# Nanobody mutations against a Bradyrhizobium DUF2442 domain-containing protein

Target sequence: MEVHRANKGEAGFPLIASVEPVMFGVLRIVFDDGYEGVLDLRSVMGKGIWQNIRTREDFFEVELEQFGSHLSWPRGNGVTELPADGVRVACERQEMLLRSMRW

Starting nanobody, numbered sequentially along the chain: QVQLQESGGGLVQAGGSLRLSCVASGRTLSDGDNVWFRQAPGKERKFVAAIVFGSPIYAESVKGRFTISRDNAKNTVHLQMNSLKPEDTAVYYCHSVSYDDGDDYWGKGTQVTVSS

Predicted starting complex, target first:
């Protein structure tokens, strides 16, 4: 079945195909264009929108929503959500920073 | 050193509008989460709205009435508050968390008072 994702975000950004929490505050993410990224959120856990995400178990409940348009956390009471385009930019930013540090 | 400064609070009648601003110095707001909280007297500080990775998120009680935005050129976050209700009366705080180091910063707050 071809389920065309007609909505690749407003600017044609790829959607999230899968999410895997790998530790408290860290996600492995695959996008539908084949990009694989890691998003490190450890620095912000317990603060701001993450104030209700306090344990590994809370974090590991992350859900992929609306055919990959965003991630959400049940313990976040509708507040703890990340949009796919923002996740993609954040993954790419963190990857770029790591490369600059290694050189 | 990092400072967050709120402005735009005041006294307004129910149904009115206010626009809050939070100007940051010493840190680029787009490098982290930017959050508005509010605290009514004798109550816990509560989430109002945030920009996370460039996208707005709203508490259910303010959806459709408040709009958060960020002006990166001015390093400023705004909260446009329409259709204000007496229940919106609170001190509104700007909060920023940096993804780079996890340091978080709070403004001093600005009072919003909505009269019936």

All structures and binding outcomes described here were computed, not measured.

## A50R

With A50R in CDR2, the nanobody became a poorer predicted binder than the starting design. The alanine had only grazed target I49, and the arginine variant could not be placed reliably on the target. A long, charged side chain may be hard to fit beside that hydrophobic residue. The starting design remained the template.

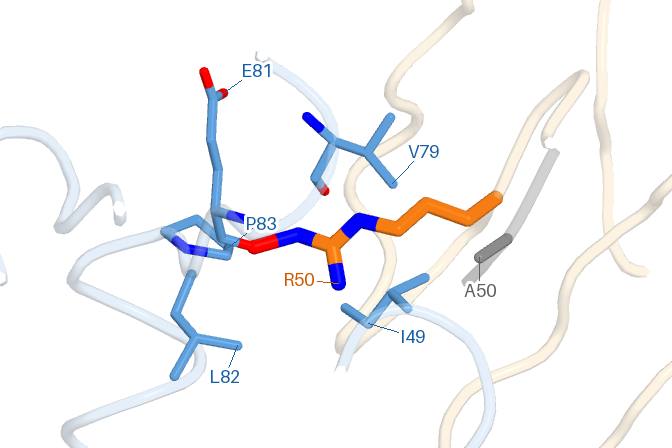
A50R near target I49, V79 and E81, with the old side chain in gray, the new one in orange and target residues in blue. Here and below, any dashes link polar atoms that lie close in one sampled model; the discussion ignores those that don't recur across predictions.

## D33E

The CDR1 mutation D33E made the modelled interaction much stronger. Aspartate had hardly reached target I49 and W50, whereas glutamate lay against I49 and hydrogen-bonded to both its backbone and W50. The charge was unchanged, so the likely benefit was reach, with an extra methylene carrying the carboxylate to the hydrogen-bond donors of this loop. Nearby, binder V52 took over from F53 in contacting target L82. This variant became the template.

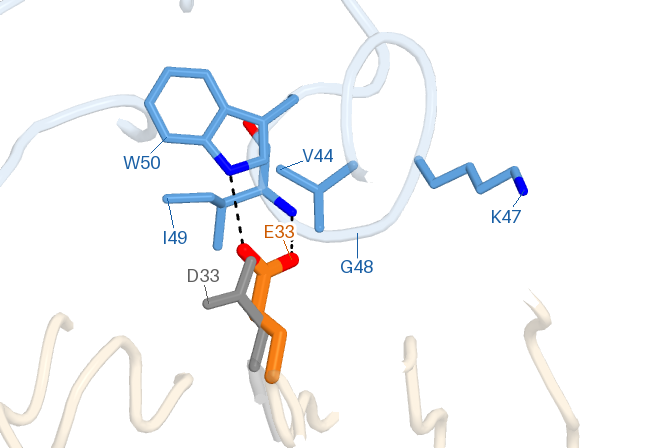
D33E beside target G48, I49 and W50.

## D103K

D103K, in CDR3, scored below the template and was dropped. Both side chains made only marginal contact with target K47. Reversing the charge near a lysine may have turned a weak attraction into repulsion, although the contacts showed no clear change.

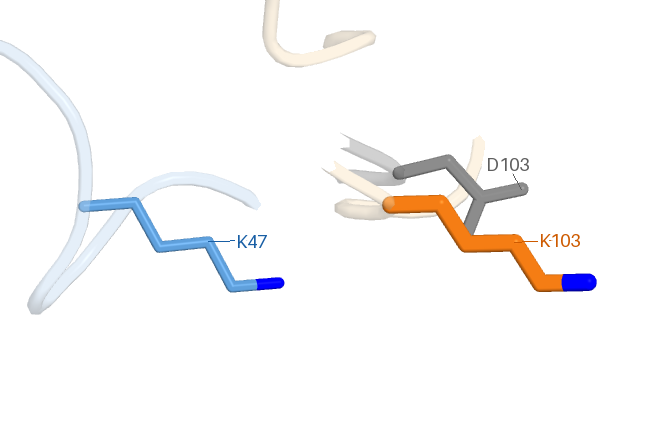
D103K and target K47.

## F53S

The calculation strongly disfavored F53S in CDR2. The phenylalanine ring had rested against target L39, L41, G86 and A90, a largely nonpolar patch. With serine, no dependable binding arrangement emerged. A small polar side chain presumably left this patch uncovered, and F53 was retained.

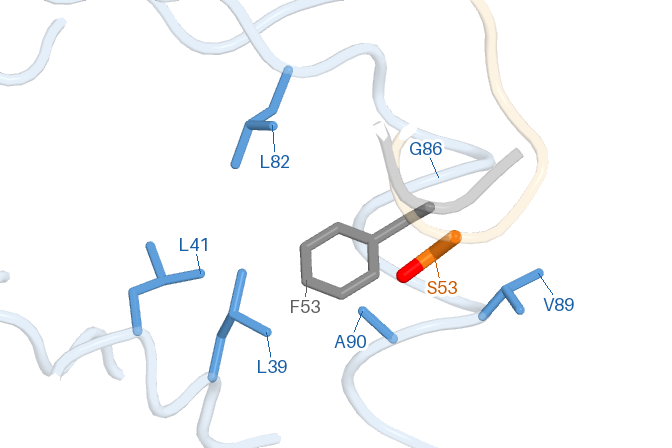
F53S with target L39, L41, G86 and A90.

## Y99L

The CDR3 variant Y99L was expected to be a weaker binder than the template. Tyrosine had touched target V44 and made a backbone hydrogen bond with S43. Leucine preserved both and also reached target L41.

Other contacts shifted around it. Binder F53 traded target L41 for L82 and V87, and I57 met target V79, while F47 and V52 lost target I49 and L82, respectively. The rearranged interface may have fitted less well, but the contacts gave no clear cause. Y99 stayed.

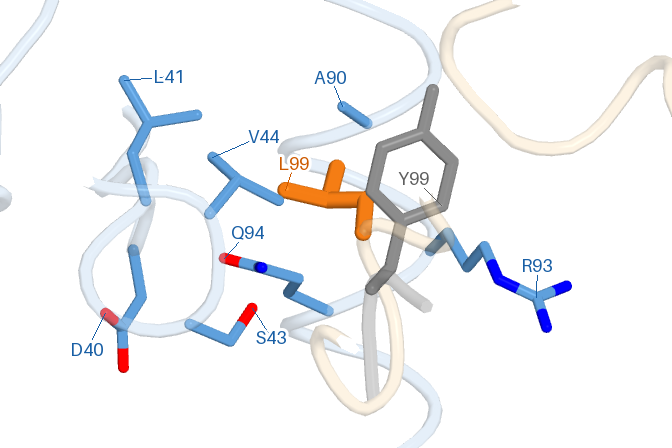
Y99L among target L41, S43, V44 and R93.

## Y99H

Y99H also scored below the template. Histidine kept the backbone hydrogen bond with target S43 but lost the contact with V44, and binder S55 lost its hydrogen bond to target D85. Since leucine had held on to V44 and still fallen short, that contact alone could not account for both results. Tyrosine's larger ring perhaps suited the site better than either replacement, and it was kept.

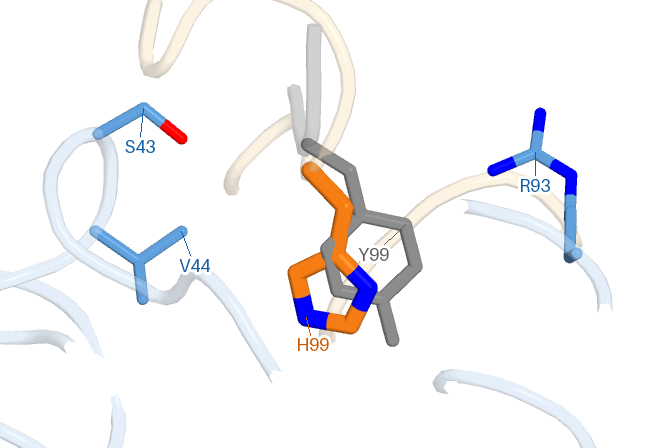
Y99H near target S43, V44 and R93.

## I57Y

Introducing I57Y into CDR2 gave a far poorer predicted binder. Isoleucine had lightly brushed target I49, V79 and E81, while tyrosine pressed against E81 and P83. Elsewhere, binder S55 lost its hydrogen bond to target D85, V97 lost target K47, and target L82 passed from V52 to F53. The bulky ring probably made its own contacts at the cost of the surrounding fit. The template was unchanged.

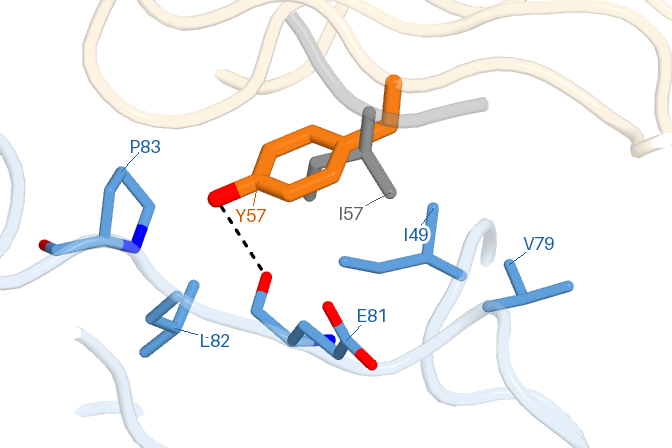
I57Y alongside target I49, V79, E81 and P83.

## V52M

The modelled interaction got weaker with V52M, also in CDR2. Valine had sat against target I49 and L82, and methionine kept both while adding W50. The contacts therefore did not explain the decline. One possibility is that a compact, branched side chain already filled the space, whereas a longer, flexible one paid a price to settle there. V52 was retained.

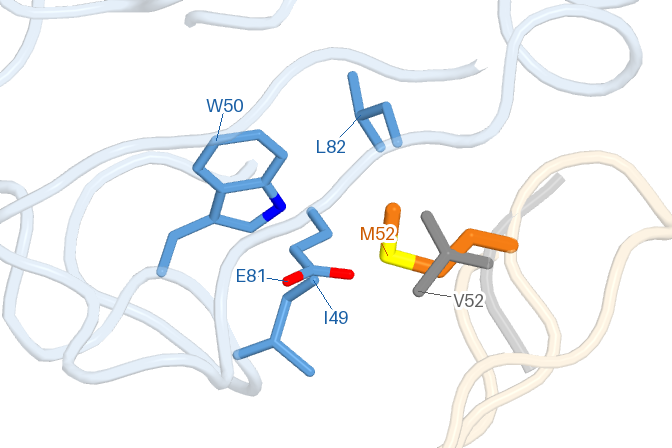
V52M with target I49, W50 and L82.

## S98L

S98L in CDR3 was disfavored by the calculation and set aside. Serine had been at the fringe of target S43 and V44, and leucine only skimmed S43. The added hydrophobic bulk found no surface to cover and may instead have disturbed the binder's own loop.

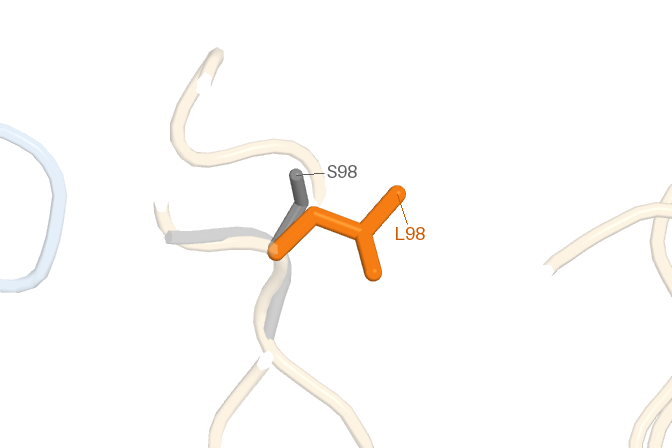
S98L, with no target residue close enough to be drawn.

## E33F

E33F scored far below the template. Glutamate had hydrogen-bonded to target W50 and the backbone of I49, and with phenylalanine the complex could not be modelled with confidence. A phenyl ring can replace neither bond and may also have been too large. Together with the aspartate result, this suggested that the site needed a hydrogen-bond acceptor with enough reach, despite its hydrophobic neighbors. E33 stayed.

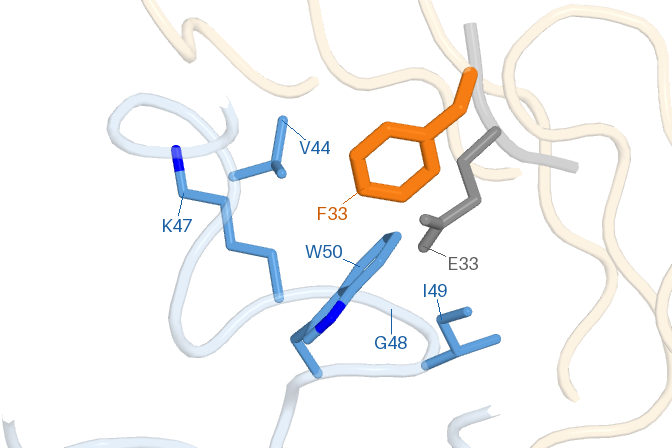
E33F beside target G48, I49 and W50.

## S98G

The S98G variant was a better predicted binder than the template. Like serine, glycine made only glancing contact with target S43 and V44, but the adjacent binder Y99 now lay against target R93. Glycine permits backbone angles that other residues resist, so it may have let CDR3 settle more comfortably. That reading also fitted the decline with leucine. The template now carried D33E/S98G.

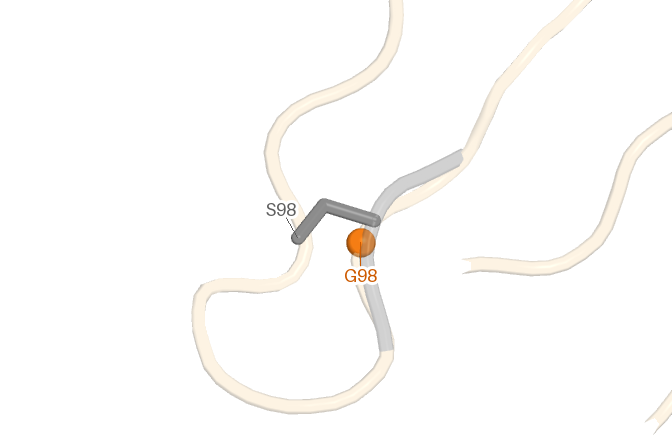
S98G, shown without target residues because none is near enough.

## S55H

With S55H in CDR2, the nanobody was expected to be a weaker binder. Serine had touched target P83 and hydrogen-bonded to D85 and the backbone of G86. Histidine lay against P83 and D85 and kept a hydrogen bond to D85, but lost the one to G86.

Binder Y99 also lost target R93, I57 gained target V79, and target L82 shifted from V52 to F53. The ring was probably too large to sit at the start of this target helix as the hydroxyl had. The mutation was not kept.

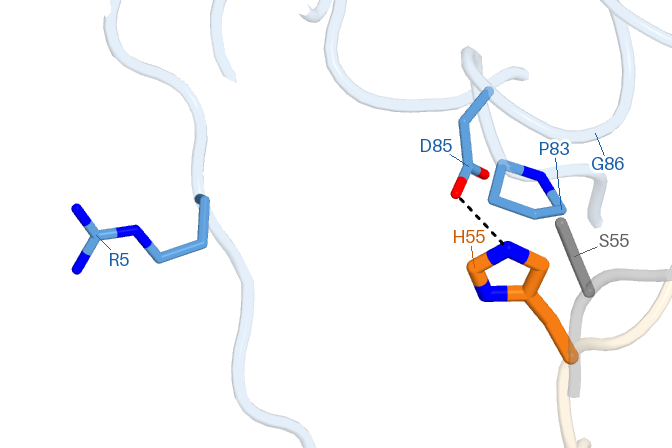
S55H next to target P83, D85 and G86.

## F53Y

F53Y scored about level with the template. Phenylalanine had contacted target L41, G86 and A90. Tyrosine kept G86 and A90, gave up L41, and reached V89 and R93 along the helix. The patch seemed to accept either aromatic ring, with no net benefit from the hydroxyl, so F53 remained.

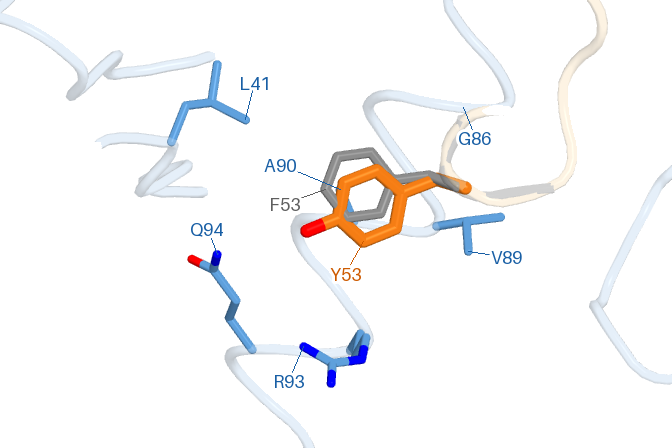
F53Y with target L41, G86, V89, A90 and R93.

## S55E

S55E made the modelled interaction much weaker. Glutamate still touched target P83, but it lost serine's hydrogen bonds to D85 and G86 and brought a negative charge close to D85. Binder V52 and Y99 also lost target L82 and R93, respectively. Both replacements at position 55 were larger than serine and gave up the G86 bond, and charge repulsion plausibly explained why glutamate fared worse than histidine. S55 was retained.

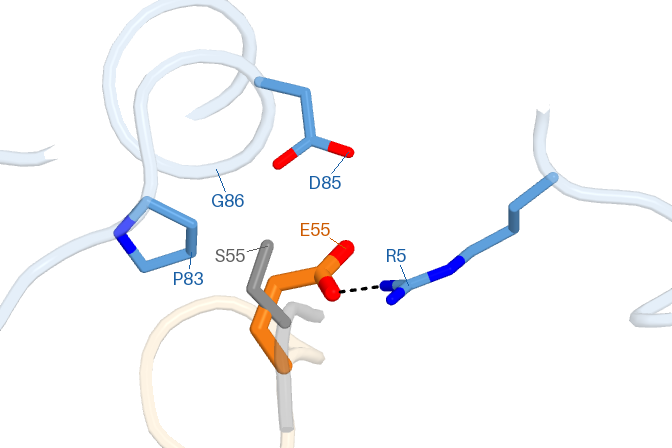
S55E near target P83, D85 and G86.

## P56L

The calculation favored P56L in CDR2. Neither proline nor leucine made a lasting contact with the target. Elsewhere, binder H95 gained a hydrogen bond to the backbone of target G48, while F37 lost target G48 and F53 lost target L41. The effect was probably indirect, perhaps because removing proline's backbone constraint let the nanobody sit slightly differently. The template became D33E/P56L/S98G.

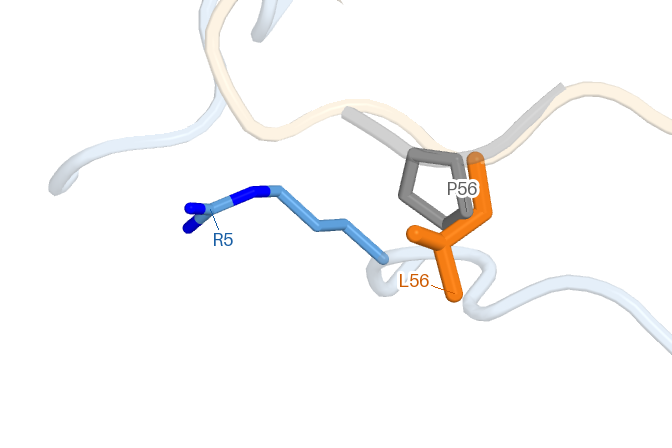
P56L and target R5.

## F53A

The F53A variant was a much poorer predicted binder and was discarded. In this template, the ring covered target L82, G86 and A90. Alanine, like serine before it, left the complex without a trustworthy modelled arrangement. Because alanine is nonpolar, the shared problem was more likely the missing ring than serine's polarity, which agreed with the tolerance for tyrosine.

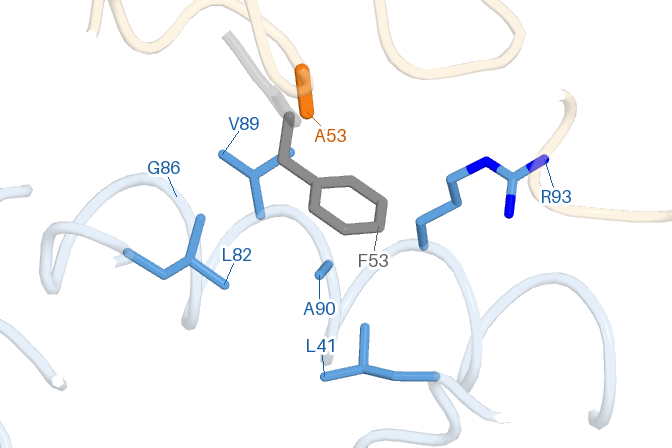
F53A laid onto the template's pose, with target L82, G86 and A90.

## The best design and what the target wants

The best design was D33E/P56L/S98G. It scored far above the starting nanobody, and its interface was predicted with confidence.

Final sequence: QVQLQESGGGLVQAGGSLRLSCVASGRTLSDGENVWFRQAPGKERKFVAAIVFGSLIYAESVKGRFTISRDNAKNTVHLQMNSLKPEDTAVYYCHSVGYDDGDDYWGKGTQVTVSS

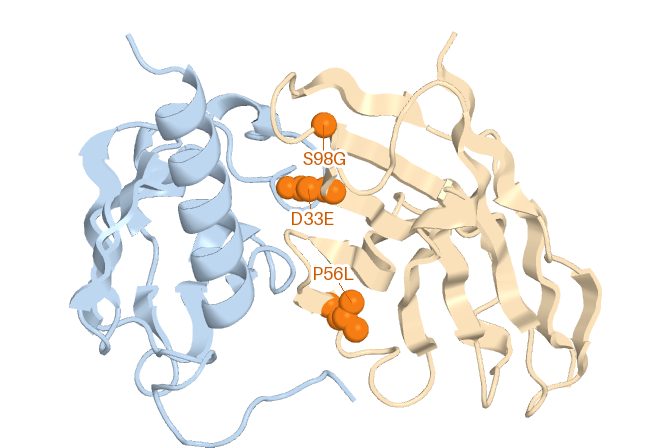
The whole final complex, with the target in pale blue, the binder in pale orange and the side chains that differ from the start as orange spheres.

The predictions favored glutamate at binder position 33, long enough to hydrogen-bond to target W50 and the I49 backbone. In CDR2, they favored an aromatic ring at 53 over target G86 and A90, a compact valine at 52 against target I49 and L82, and a small serine at 55 bonding to target D85 and the G86 backbone.

In CDR3, tyrosine was preferred at 99, where it met target S43 and R93. Glycine at 98, like leucine at 56 in CDR2, appeared to help indirectly. The final model also placed binder D100 in a salt bridge with target R93, binder H95, V97, G102 and D104 along target V44, K47 and G48, and framework F37 and F47 against target Q51 and V79, though none of these binder positions was varied.

The calculations argued against shrinking binder 53, placing phenylalanine at 33, or introducing the larger side chains tried at 50, 52, 55, 57 and 98. They also disfavored like charges near target D85 and, more tentatively, K47. Throughout, the predictions favored side chains that matched the available space and hydrogen-bond partners, and an added contact alone was no guarantee of a better design.